# Substitutions in a minibinder against a *Leptolyngbya boryana* protein

The target is the uncharacterized 14.6 kDa protein in the sodA1 3' region of *Leptolyngbya boryana*.

Target sequence: MQTLAQMDILVVDDDPDTRDLLRFMLEDEGAIVTVAPNAKEALSLLERELPKLLVSDVAMPEMDGFELIGRVRELPKGETLPAIALTAYAREEDRQAALRSGFNDYLTKPVDPLELIRLVQQYCLAFPPDA

Starting binder sequence: SEVTIRIEFTGDDPEQLRQAVEMILKIAEYDGLEVKVTVKGDEVKITIEGLSPPFARAIRAWVRIIAQYLGLKVEVKIENGKVEIRVEE

Every structure and every change in binding described here is a computed prediction, and none has been measured.

## Trial 1: p.Tyr30His

For the p.Tyr30His variant, binding to the target is predicted to deteriorate sharply. Tyr30, on the binder's first helix, lies against target Met25 and Leu114 and hydrogen-bonds to Asp28 and Glu29. With histidine there, the binder cannot be placed reliably. The smaller, more polar ring probably cannot both cover the hydrophobic residues and reach the carboxylates. The starting design remains the parent.

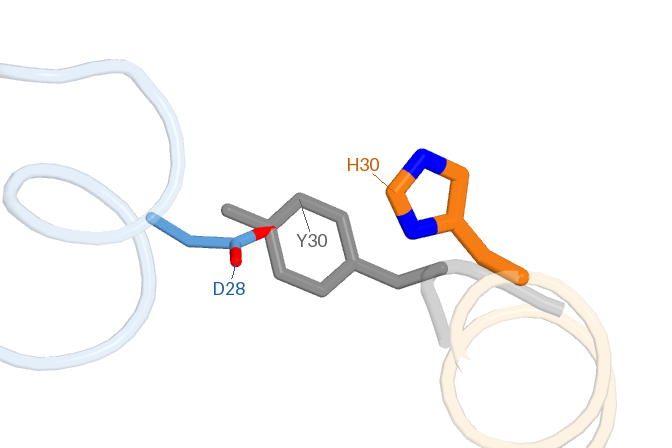
The p.Tyr30His site and target Asp28, with the parent superposed on the new pose; the old side chain is gray, the new one orange and the target blue. Here and below, any dashes link polar atoms that lie close in one sampled model; the text counts only contacts that most of the models share.

## Trial 2: p.Ile65Arg

When p.Ile65Arg is applied, binding is expected to weaken greatly. Ile65, on the binder's second helix, rests against target Asp17 and Thr18, whereas the arginine variant has no dependable binding mode. A positive charge near Asp17 looks attractive on paper, but this site may only have room for something compact and nonpolar. Ile65 stays.

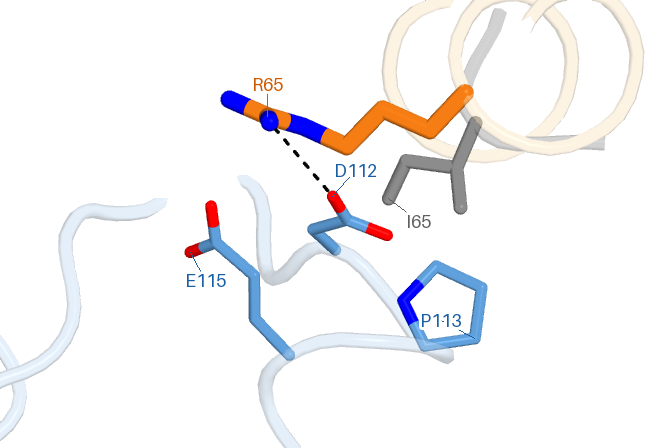
The p.Ile65Arg site with target Asp112, Pro113 and Glu115, the parent overlaid on the new pose.

## Trial 3: p.Gln68Arg

Predicted affinity for p.Gln68Arg is improved. Gln68, on the second helix, has no persistent partner, while arginine forms salt bridges with target Asp15 and Asp17. Its length and positive charge appear well matched to this acidic pair, and unlike arginine at position 65, it sacrifices no existing packing. This variant becomes the parent.

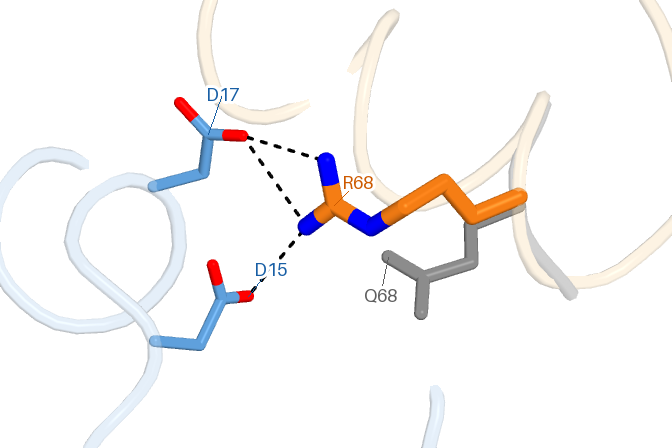
The p.Gln68Arg substitution beside target Asp15 and Asp17.

## Trial 4: p.Phe55Leu

With p.Phe55Leu, the modelled interaction is probably disfavoured. Both side chains reach from the second helix to target Phe24, although leucine offers that ring less surface. Elsewhere, binder Tyr30 picks up target Pro113, and binder Asp31 comes close to the like-charged target Asp28. Reduced packing could explain the apparent loss, but the contacts do not settle it. The parent is kept.

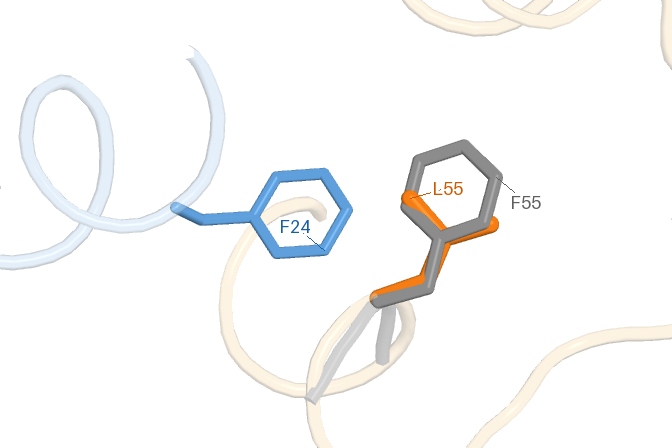
The p.Phe55Leu substitution beside target Phe24.

## Trial 5: p.Tyr69Trp

For the p.Tyr69Trp variant, computed binding deteriorates. Tyr69, on the second helix, sits against Pro110 in a target loop, and tryptophan keeps that contact while adding Lys109. Farther away, binder Ile27, Phe55 and Arg57 gain packing, but Tyr30 loses target Met25 and its hydrogen bond to Glu29, and binder Pro54 leaves target Phe24. The larger ring may shift the binder enough to cost more than it gains. Tyr69 is retained.

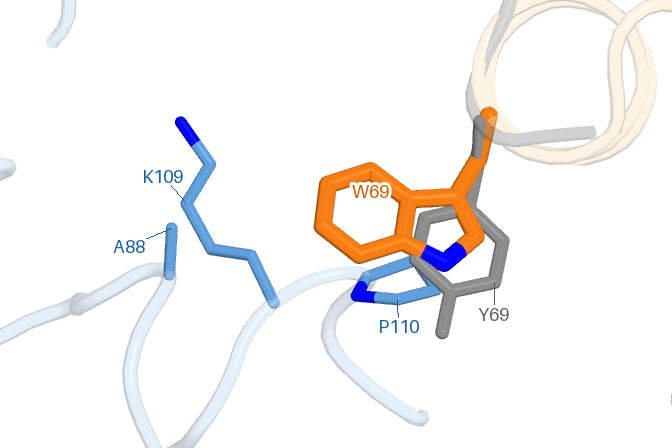
The p.Tyr69Trp substitution with target Ala88, Lys109 and Pro110.

## Trial 6: p.Phe55Met

When p.Phe55Met is applied, binding is predicted to strengthen. Where phenylalanine meets target Phe24, methionine lies against Met25 and Asp28. Binder Ala58 also moves from Phe24 to Met25, while binder Arg57 takes up Phe24.

A flexible, unbranched side chain may let the helix settle in a way that phenylalanine and leucine do not. The gain comes even though binder Tyr30 loses Met25 and binder Asp31 approaches target Asp28. Met55 joins Arg68 in the parent.

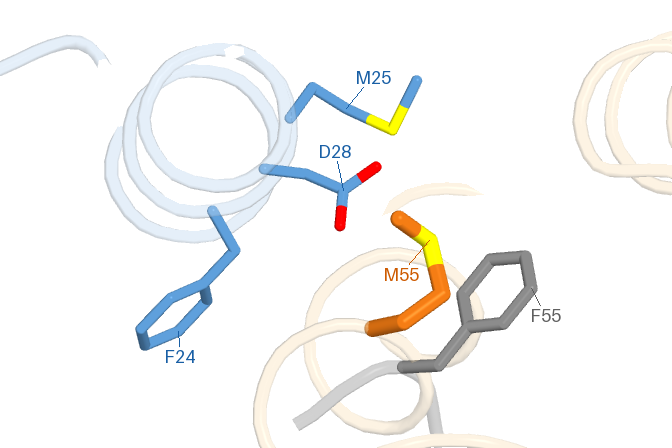
The p.Phe55Met substitution with target Phe24, Met25 and Asp28.

## Trial 7: p.Lys26His and p.Arg64Val

Predicted affinity for p.Lys26His with p.Arg64Val is essentially unaltered. On the first helix, His26 replaces lysine's salt bridge to target Asp112 with a hydrogen bond and still touches Leu114. On the second, Val64 gives up the salt bridge to target Asp17 but stays packed against it.

Binder Ile27 and Arg68 gain packing, Tyr30 and Met55 each lose some contact, and Asp31 no longer crowds target Asp28. These changes may offset one another, and neither salt bridge seems indispensable. Neither substitution is carried forward.

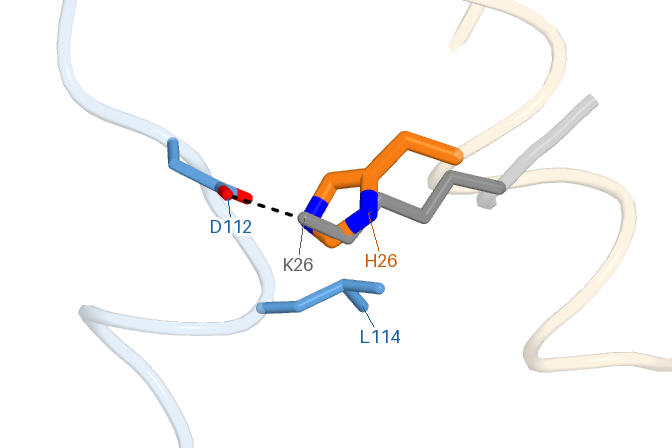
The p.Lys26His substitution with target Asp112 and Leu114.

## Trial 8: p.Lys26Phe

With p.Lys26Phe, the interaction is expected to be strongly disfavoured. Lysine pairs with target Asp112 and leans on Leu114, but the phenylalanine variant yields no trustworthy complex. Since histidine is tolerated in the previous pair, the likely problem is a bulky ring that offers the carboxylate neither a charge nor a hydrogen bond. The parent stands.

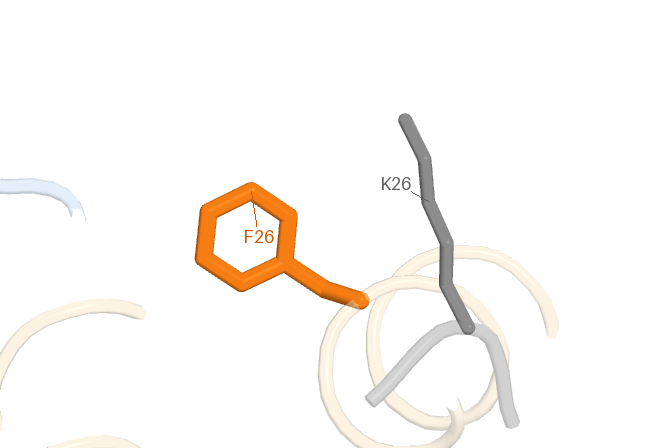
The p.Lys26Phe site, with the parent overlaid on the new pose and no target residue near enough to draw.

## Trial 9: p.Arg64Asp

For the p.Arg64Asp variant, modelled binding deteriorates. Arginine's packing and salt bridge with target Asp17 disappear, aspartate finds no lasting partner, and the binder docks differently. Repulsion from Asp17 is a plausible cause, and one that the neutral valine of trial 7 would escape. Arg64 stays.

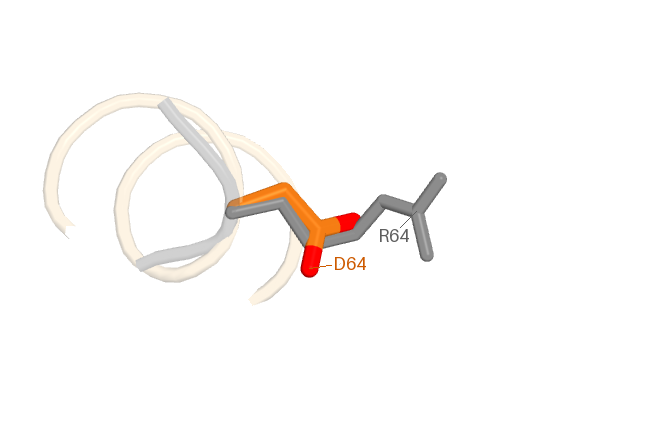
The p.Arg64Asp site, with the parent superposed on the new pose and no target residue within drawing range.

## Trial 10: p.Arg57His and p.Arg64Tyr

When p.Arg57His and p.Arg64Tyr are applied together, binding is predicted to weaken. In the parent's second helix, Arg57 touches target Phe24 and Arg64 engages target Asp17. Neither replacement holds a contact, and the binder changes pose. Rigid rings may fit these sites poorly, but the effects of the two cannot be separated. Both are dropped.

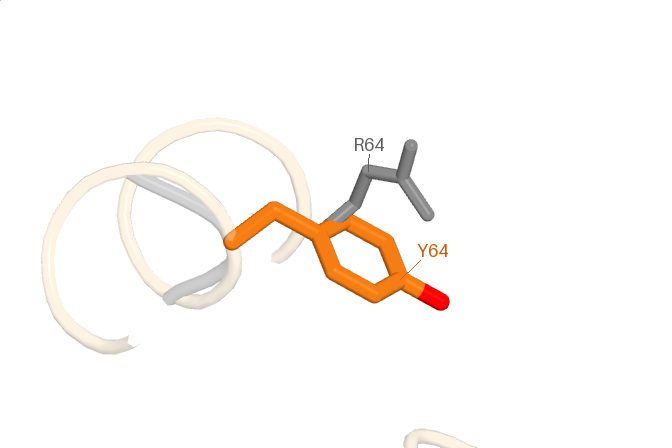
The p.Arg64Tyr site, with the parent overlaid on the new pose and no target residue close enough to show.

## Trial 11: p.Lys26Arg and p.Asp31Leu

Computed affinity for p.Lys26Arg with p.Asp31Leu is improved. Arg26 preserves the salt bridge to target Asp112 and the contact with Leu114. Farther along the first helix, Leu31 removes a negative charge from beside target Asp28 and packs against Phe24.

Binder Ile27 gains target Leu114, and binder Tyr30 recovers Met25. Binder Met55 moves from Met25 and Asp28 to Phe24, which binder Arg57 releases. Exchanging repulsion for hydrophobic packing is an appealing explanation, though neither substitution is tested alone. Both enter the parent.

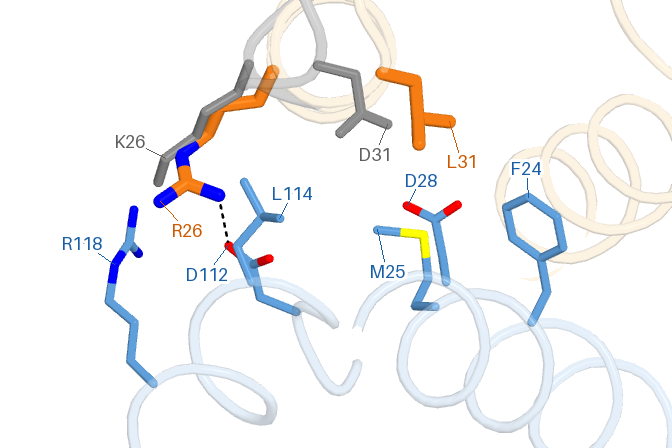
The p.Lys26Arg and p.Asp31Leu substitutions with target Phe24, Met25, Asp28, Asp112, Leu114 and Arg118.

## Trial 12: p.Pro54Phe

With p.Pro54Phe, the modelled interaction is disfavoured. Pro54, on the second helix, rests on target Phe24, whereas phenylalanine lies against the acidic Glu27 and Asp28. Binder Ser52 and Met55 gain contacts, but Ile27 and Tyr30 both lose target Met25, and Tyr30 loses its hydrogen bond to Glu29. Accommodating the ring seems to come at the first helix's expense. The parent is unchanged.

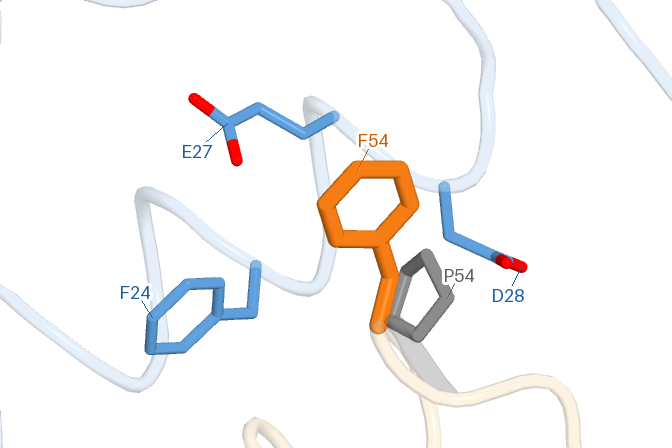
The p.Pro54Phe substitution with target Phe24, Glu27 and Asp28.

## Trial 13: p.Ala61Asn

For the p.Ala61Asn variant, predicted binding deteriorates severely. Ala61, on the second helix, fits against target Asp17 and Leu21, while asparagine only grazes these and Asp20. Binder Met23 and Met55 gain packing, but Ile27 and Tyr30 suffer the same losses as in trial 12. The helices probably approach too closely here to admit a larger, polar group. Ala61 is retained.

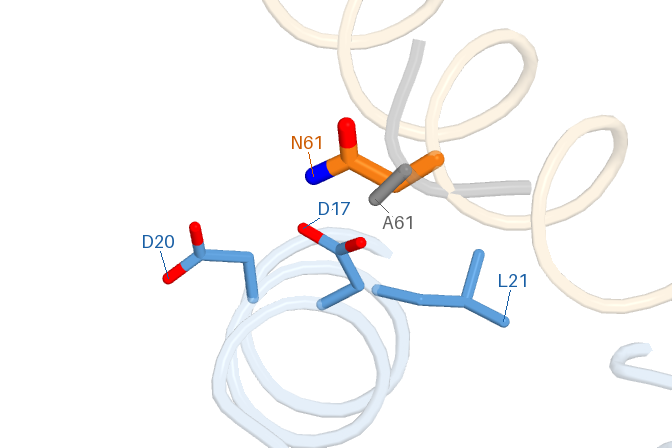
The p.Ala61Asn substitution with target Asp17, Asp20 and Leu21.

## Trial 14: p.Pro54Leu

When p.Pro54Leu is applied, binding is expected to stay about the same. Leucine keeps proline's contact with target Phe24, which may be why it is tolerated where phenylalanine is not. Binder Arg57 adds a salt bridge to target Asp20, and binder Tyr69 reaches target Lys109, without evident net benefit. The parent keeps Pro54.

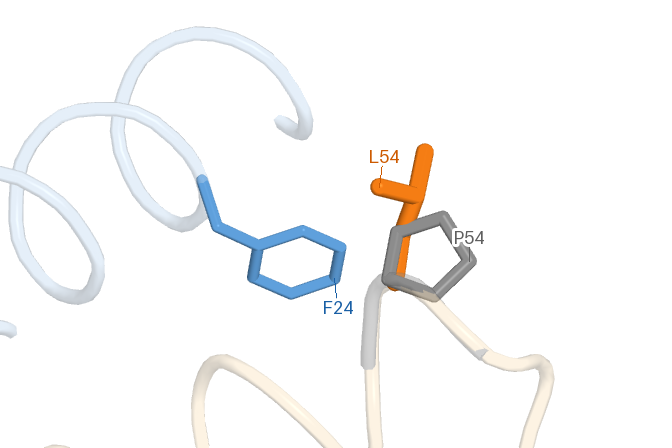
The p.Pro54Leu substitution beside target Phe24.

## What the target wants from a binder

The best design is the variant from trial 11, carrying p.Lys26Arg, p.Asp31Leu, p.Phe55Met and p.Gln68Arg. It is predicted to bind far better than the start, and its interface is modelled with confidence.

Final binder sequence: SEVTIRIEFTGDDPEQLRQAVEMILRIAEYLGLEVKVTVKGDEVKITIEGLSPPMARAIRAWVRIIARYLGLKVEVKIENGKVEIRVEE

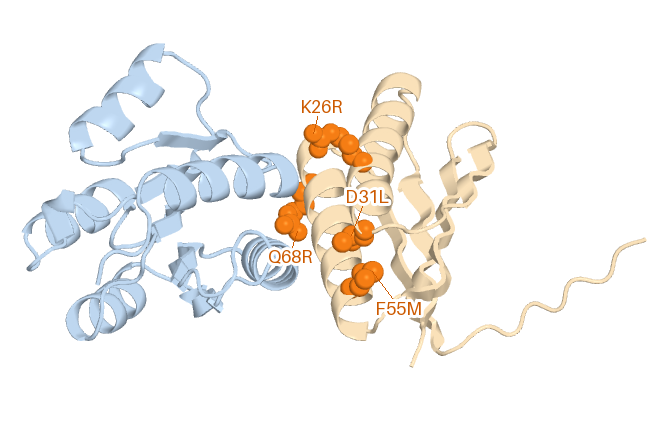
The final complex, with the target pale blue, the binder pale orange and the side chains that differ from the start as orange spheres.

The predictions favour a hydrophobic centre shared between two binder helices. On the first, Ile27 and Tyr30 cover target Met25 and Leu114, and the tyrosine also touches Ile117 and hydrogen-bonds to Glu29. Binder Leu31, Pro54, Met55 and Ala58 surround target Phe24, with methionine preferred at 55 and proline or leucine acceptable at 54. Along the second helix, a small Ala61 and a nonpolar Ile65 sit against the target helix at Asp17. Binder Trp62, which is never varied, spans target Leu21, Val111 and Pro113, and binder Tyr69 covers Pro110.

Around that centre, the predictions favour positive or hydrogen-bonding partners for the target's acids: Arg68 for Asp15 and Asp17, and arginine, lysine or possibly histidine at 26 for Asp112. Binder position 64 does best when it stays against Asp17, as arginine does and as valine does alongside His26.

They disfavour histidine at binder position 30, phenylalanine at 26 or 54, asparagine at 61, arginine at 65 and tryptophan at 69. They also argue against acidic side chains facing the target's own, at position 64 and probably at 31.